Q: The target is subunit 6 of the cytochrome b-c1 complex from a flowering plant, and the binder is a nanobody.

Target sequence: MSDEEVVDPKATLEVTCKPKCVRQLKEYQACSRRVEGDESGHKHCTGQYFDYWQCIDKCVAPKLFEKLK

Starting nanobody: DVQLVESGGGLVNPGGSLRLSCAASGRNLSRNNFGWFRQAPGKEREFVVAINRNGDTYDAVSLEGRFTISRDNAKNTVYLQINSLRPEDTAVYYCASVRYVPFILLEDDALYLYWGQGTLVTVSS

In silico complex, binder last:
Amino acid sequence: MSDEEVVDPKATLEVTCKPKCVRQLKEYQACSRRVEGDESGHKHCTGQYFDYWQCIDKCVAPKLFEKLK
Amino acid sequence: DVQLVESGGGLVNPGGSLRLSCAASGRNLSRNNFGWFRQAPGKEREFVVAINRNGDTYDAVSLEGRFTISRDNAKNTVYLQINSLRPEDTAVYYCASVRYVPFILLEDDALYLYWGQGTLVTVSS
């Protein structure tokens, strides 16, 4: 079998794009630190995490389109 | 101040087993999520397995279920059982923790706040 690469190209591009979204990651990390001391259990960081992935997806989409050529 | 300390690494023959420990200190982390990651020489750090604060586990599909995470909240400790060891499992293994991740995104290493120094596992070839 000569399967030279069974790699999800989207996943590979996400690794490349993560450094472009440092600000969103920092916002998530700041939220995560705030939640560390929360005893109520009501605080969360879902919005900050979605913002981070949205930034990554905006970077990935055009690069993935180029690879389909 | 939270600290994670891994132990249990060492040299092992192919087909063998190891149990790694991740002892947490500074704060009770029974409500935290934990993950195990590994980094082989010259490669990027990759996800191995995680356990959420409810005890649900998530493992990397590519590792074929050979890696099992467990937790002992009374000891503030998390374990990684590695079975059927192969030479490609040679890596530094890291324990990581974070209080809240709302979803199955426990495999994203950027979301973890606390990291151990790592413990080396070497599988002879």
């Amino acid at each position: 079998m000569s399967d030279e690469e069974v790699v999800d190209p989207k996943a590979t591009l996400e690794v490349t794009c993560k450094p472009k979204c440092v600000r969103q990651l920092k916002e998530y990390q700041a939220c995560s630190r705030r939640v560390e001391g929360d005893e109520s259990g009501h605080k969360h960081c879902t919005g900050q995490y979605f913002d981070y992935w949205q930034c990554i997806d905006k970077c990935v989409a055009p690069k993935l389109f180029e690879k389909l050529k | 101040d939270v600290q994670l300390v891994e132990s249990g690494g060492g040299l092992v023959n192919p087909g063998g087993s190891l149990r790694l420990s991740c002892a947490a200190s500074g704060r009770n982390l029974s409500r935290n999520n934990f993950g195990w990651f590994r980094q082989a020489p010259g490669k990027e750090r990759e996800f191995v397995v995680a356990i959420n604060r409810n005890g649900d586990t998530y493992d990397a599909v590519s590792l074929e279920g050979r890696f099992t995470i467990s937790r002992d909240n009374a000891k503030n400790t998390v374990y990684l059982q590695i079975n059927s060891l192969r030479p490609e499992d040679t890596a530094v293994y890291y324990c990581a923790s974070v209080r809240y991740v709302p979803f199955i995104l426990l495999e994203d290493d950027a979301l973890y706040l606390y990291w151990g120094q790592g413990t080396l596992v070497t599988v002879s070839s």

What is the site like?

A: Its helices present Lys18 and the aromatic residues Tyr28, Tyr49, Phe50, Tyr52 and Trp53, beside a loop from Glu36 to His44 that includes the acidic Asp38 and Glu39. Numbering is sequential along each chain, not by an antibody scheme. Every structure and binding verdict here comes from computation, not experiment.

Q: The starting nanobody has no reliable placement on the target, so no contacts can be assigned. What does R27H/P102S, in CDR1 and CDR3, do?

A: It is predicted to be harmless but no help. The variant also lacks a dependable pose, so the start remains the working design.

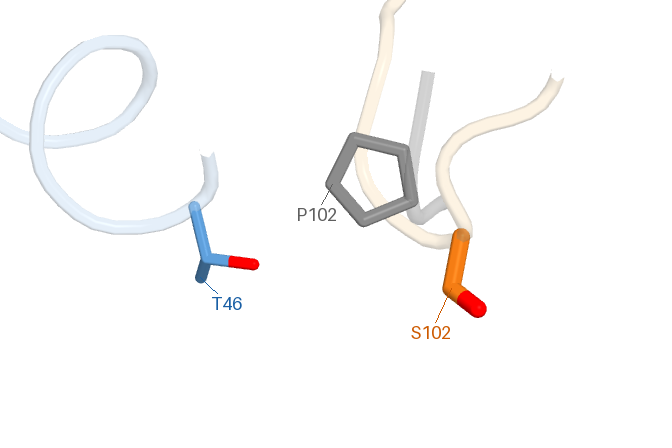
P102S near target Thr46, with the old side chain gray, the new one orange and target residues blue. The close-ups each come from a single predicted structure, whose polar contacts are dashed; only those that persist from model to model count as bonds in the text.

Q: What about R99W/L111M, at two CDR3 positions likewise without assigned contacts?

A: This is a far better predicted binder and becomes the working design. Binder Trp99 lies against the target loop from Glu36 to Glu39 and hydrogen-bonds to the backbone of Val35 and Asp38. Binder Met111 meets target Tyr28 and Tyr49. A broad ring on the loop and a flexible nonpolar chain among aromatics plausibly anchor the pose, though their shares cannot be separated.

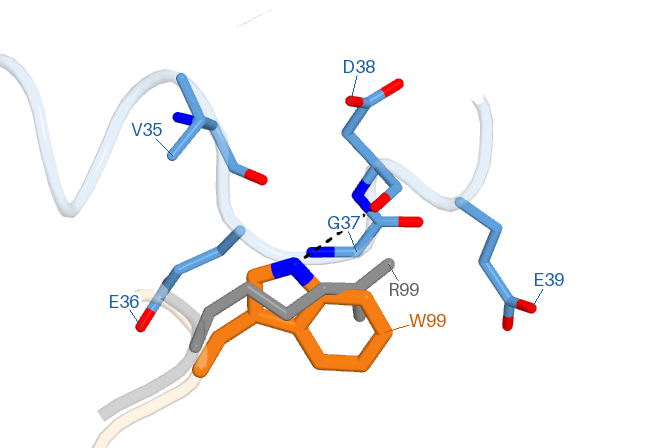
R99W with target residues Val35 through Glu39.

Q: In CDR3, Phe103 rests on target Thr46 and Phe50, and Leu113 on target Gln29, Ser32 and Arg33. How does F103T/L113A fare?

A: It scores far below the working design, and no reliable pose remains. Both substitutions shrink nonpolar side chains, probably removing packing against the helices, but either could be responsible.

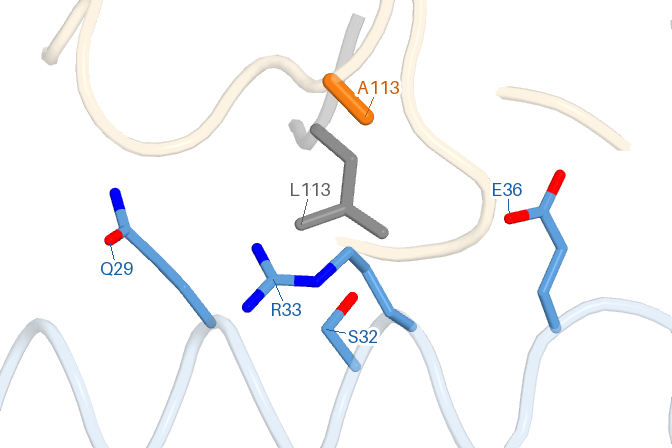
L113A with target Gln29, Ser32, Arg33 and Glu36.

Q: Binder Arg27 forms a salt bridge with target Glu36, which CDR3's Tyr114 touches and hydrogen-bonds. What follows from R27D/Y114H?

A: The pair is predicted to be very harmful, leaving the placement uncertain. Aspartate puts a negative charge where arginine paired with the glutamate, so repulsion is a reasonable suspect. This variant alone cannot clear the histidine.

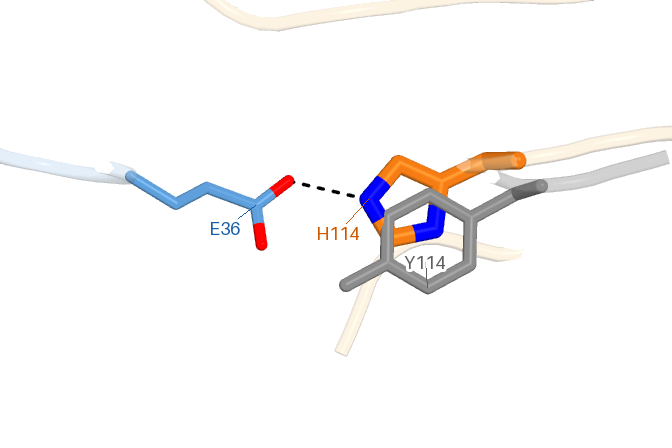
Y114H with target Glu36.

Q: Within CDR3, Leu105 touches target Tyr49 and Asp108 hydrogen-bonds to target Trp53. And L105W/D108E?

A: It scores about level, so the working design stays. The pose shifts, and binder Trp105 finds no lasting contact, while Glu108 lies against target Trp53 and forms a salt bridge with Lys18. Gains and losses may cancel.

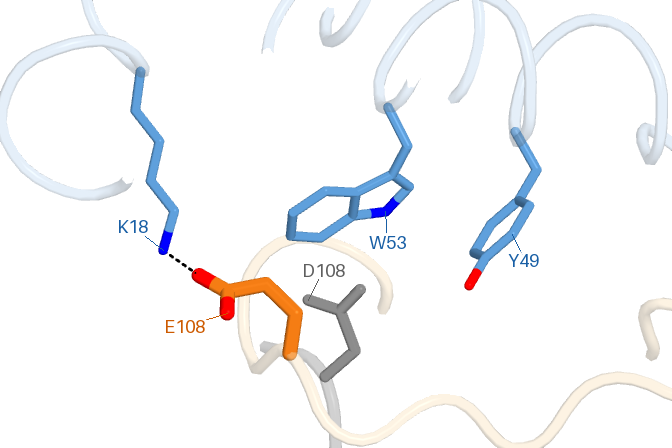
D108E with target Lys18, Tyr49 and Trp53.

Q: CDR3's Val101 has no consistent contact with the target. What does V101I do alone?

A: It is superior by the score and is carried forward. Binder Ile101 packs against target Tyr28, Thr46 and Tyr49, its extra carbon probably helping to fill the space between them. The pose also shifts, with binder Arg31 trading its salt bridge to target Glu39 for hydrogen bonds to the backbone of Asp38 and Glu39.

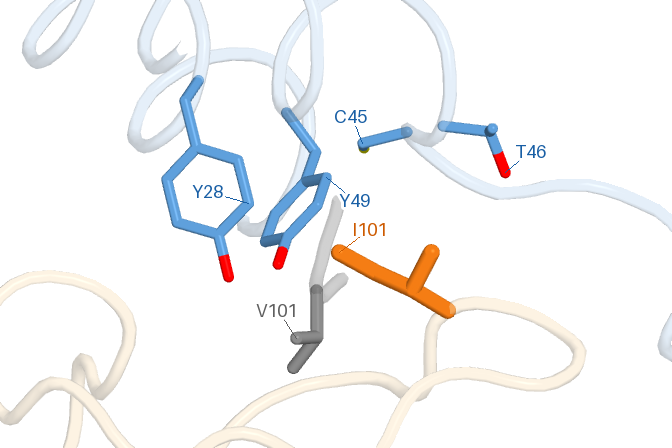
V101I with target Tyr28, Cys45, Thr46 and Tyr49, the old binder superimposed on the new pose.

Q: Besides those bonds, CDR1's Arg31 touches target Gly41, while binder Tyr114 still engages target Glu36. How does R31E/Y114L compare?

A: It is a much poorer predicted binder, with no trustworthy pose. Glutamate brings negative charge to an acidic loop, and leucine's side chain cannot hydrogen-bond to target Glu36. Either could explain the loss.

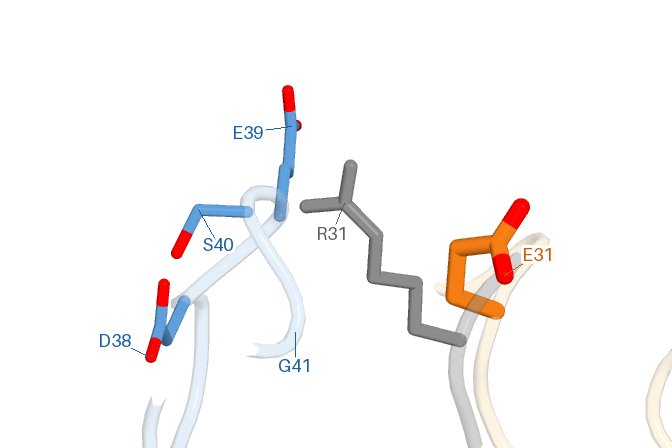
R31E with target Asp38, Glu39, Ser40 and Gly41.

Q: CDR3's Val98 grazes target Tyr28 and Ser32. Trp99 now covers target Val35 through Asp38 and hydrogen-bonds to the Lys43 backbone. What of V98W/W99N?

A: By the score it is far inferior, and the pose becomes unreliable. Asparagine lacks the broad surface that covered the loop, and tryptophan at binder position 98 may crowd the neighboring helix.

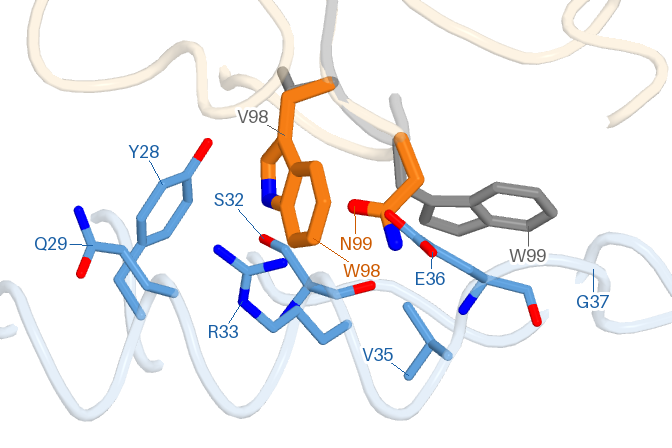
V98W/W99N superimposed on the earlier design's pose, with target Tyr28, Gln29, Ser32, Arg33 and Val35 through Gly37.

Q: In CDR3, Tyr100 hydrogen-bonds to the backbone of target Gly41, and Asp109 just brushes target Lys18. What happens with Y100F/D109T?

A: The variant falls far below the working design in score. Neither new residue keeps a stable contact, and binder Arg31 loses its bonds to the loop backbone, though it regains the salt bridge to target Glu39. Phenylalanine lacks tyrosine's hydroxyl, which may help hold this loop, but the lost acid could matter too.

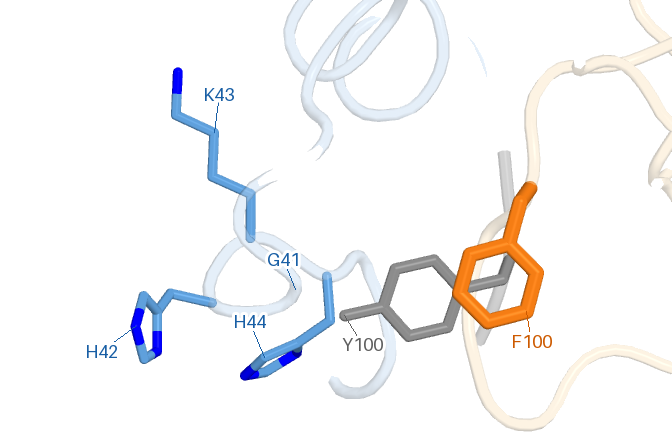
Y100F with target Gly41, His42, Lys43 and His44.

Q: Binder Asp108 now pairs with target Lys18 and touches Trp53. What about Y100F/D108T?

A: This too is predicted to be very harmful. Binder Thr108 retains the contact with target Trp53 but not the salt bridge, while Phe100 and Arg31 again lose their backbone bonds. Two large losses sharing Y100F point toward the hydroxyl, although both variants also remove an acid near target Lys18.

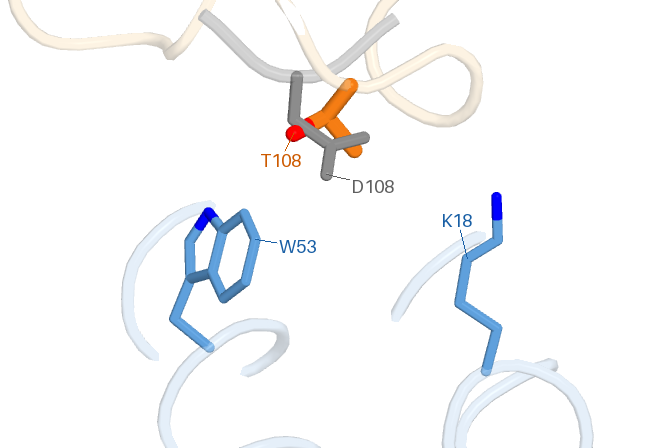
D108T with target Lys18 and Trp53.

Q: CDR3's Ile104 sits against target Tyr49 and Phe50. How does I104A/D108Q turn out, again changing the partner of target Lys18?

A: It is a poorer predicted binder, though the drop is smaller. The pose shifts, binder Ala104 falls out of contact, and Gln108 touches target Trp53 without a salt bridge. Lost nonpolar packing and lost charge pairing are both plausible causes.

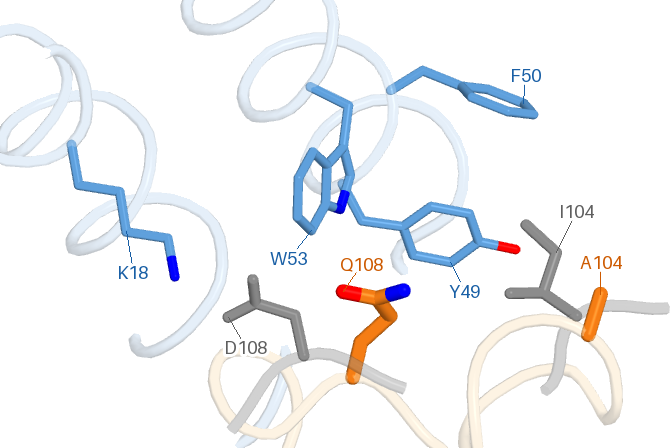
I104A/D108Q with target Lys18, Tyr49, Phe50 and Trp53.

Q: CDR3's Leu106 leans on target Tyr49, and Tyr114 hydrogen-bonds to target Glu36. What does L106P/Y114H give?

A: It scores above the working design and replaces it. Binder Pro106 and His114 preserve those contacts, while Arg27 gains a hydrogen bond to the backbone of target Glu36 and Asn32 also bonds to that glutamate. Proline may stiffen CDR3, or the smaller histidine may let CDR1 approach; neither is isolated. Histidine's tolerance here suggests that R27D drove the earlier R27D/Y114H loss.

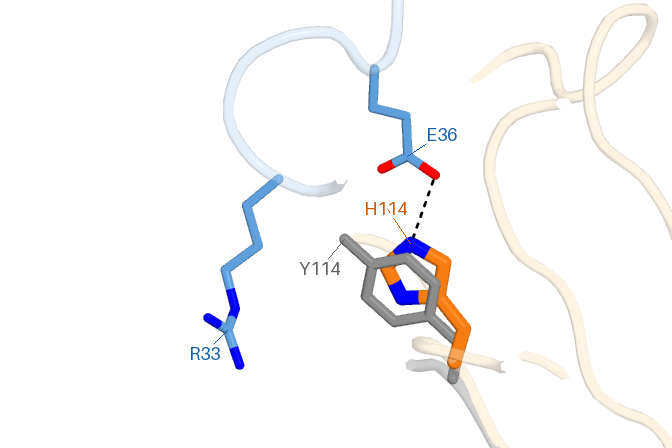
Y114H with target Arg33 and Glu36.

Q: Binder Val98 still skims target Tyr28 and Ser32, and Ile104 contacts target Tyr49 and Phe50. What is the effect of V98I/I104V?

A: The pair is markedly inferior by the score. Binder Ile98 makes the same faint contacts, and Val104 keeps target Tyr49 but loses Phe50. The pose shifts, costing binder Arg27 and Arg31 their bonds to the loop backbone. Either substitution might cause that movement.

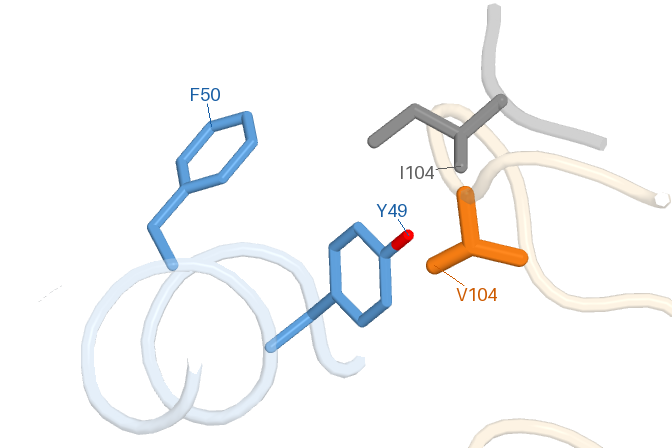
I104V with target Tyr49 and Phe50.

Q: CDR1's Asn32 hydrogen-bonds to target Glu36. What about N32Y/V98I?

A: It scores far lower than the working design. Binder Tyr32 maintains the bond, and Ile98 only grazes target Tyr28. Elsewhere, binder Tyr100 loses its bond to target Gly41, and Met111 leaves target Trp53. Suspicion falls on the recurring V98I.

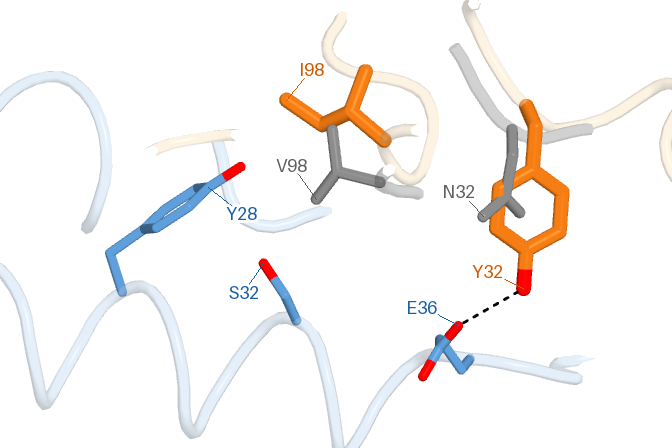
N32Y/V98I with target Tyr28, Ser32 and Glu36.

Q: CDR3's Glu107 makes no lasting contact, unlike Ile104 on target Tyr49 and Phe50. How does I104V/E107K do?

A: It is predicted to be harmless, with no gain to carry forward. Binder Val104 reaches both aromatics this time, and Lys107 stays clear of the target. Valine apparently supplies enough nonpolar surface here.

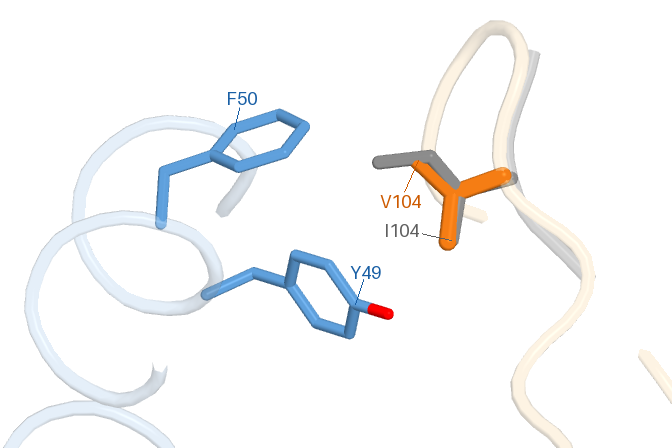
I104V with target Tyr49 and Phe50.

Q: What does V98I do by itself, given the valine's light touch on target Tyr28 and Ser32?

A: It gives a far poorer predicted binder. Binder Ile98 now packs against target Tyr28, so the contacts do not explain the drop. The position may have little spare room, which would fit the losses in every variant that enlarges it.

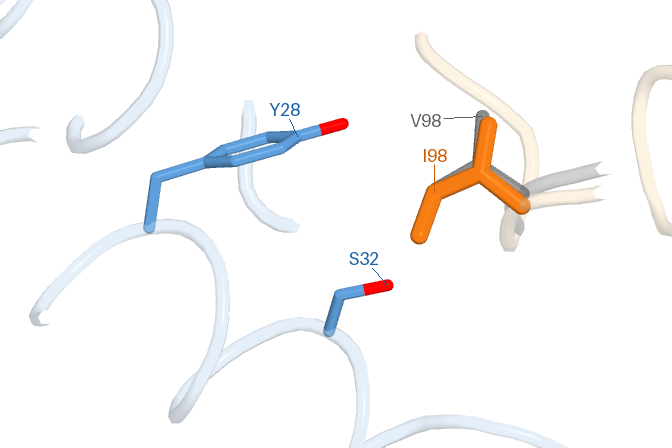
V98I with target Tyr28 and Ser32.

Q: And N32Y/E107K, changing binder Asn32, which bonds to target Glu36, and the noncontacting Glu107?

A: It scores about the same, and the working design stands. Binder Tyr32 both bonds to and packs against target Glu36, while Lys107 remains out of contact. Binder Arg27 loses its salt bridge as Arg31 gains one with target Glu39, perhaps an even trade.

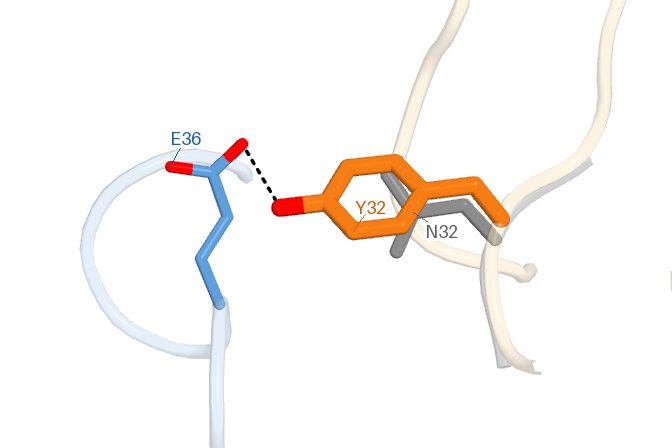
N32Y with target Glu36.

Q: Which design is best overall?

A: The one carrying R99W/V101I/L106P/L111M/Y114H. It is a far better predicted binder than the start, with a confidently modelled interface.

Final sequence: DVQLVESGGGLVNPGGSLRLSCAASGRNLSRNNFGWFRQAPGKEREFVVAINRNGDTYDAVSLEGRFTISRDNAKNTVYLQINSLRPEDTAVYYCASVWYIPFILPEDDAMYLHWGQGTLVTVSS

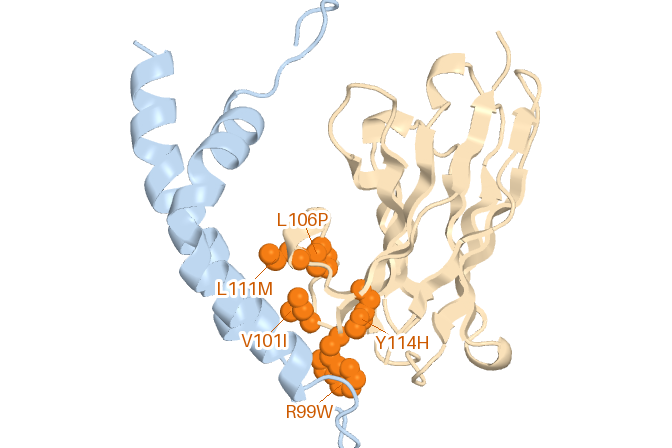
The final complex, with the target pale blue, the binder pale orange and side chains differing from the start as orange spheres.

Q: What does this target want from a binder?

A: On the helices, the predictions favor nonpolar CDR3 side chains: Ile101 and Met111 around target Tyr28 and Tyr49, isoleucine or valine at 104 against Tyr49 and Phe50, Pro106 on Tyr49, and Leu113 against Ser32 and Arg33. An acid at binder position 108 suits target Lys18.

On the acidic loop, they favor the binder's broad Trp99, the hydroxyl of Tyr100, arginines at 27 and 31, and hydrogen-bonding side chains at 32 and 114 around target Glu36.

They disfavor acids at binder positions 27 and 31, losing the ring at 99 or the hydroxyl at 100, and trimming 103, 104 or 113 to very small residues, though all that evidence comes from paired substitutions. The clearest predicted penalty is for enlarging binder Val98, where even one extra carbon is costly.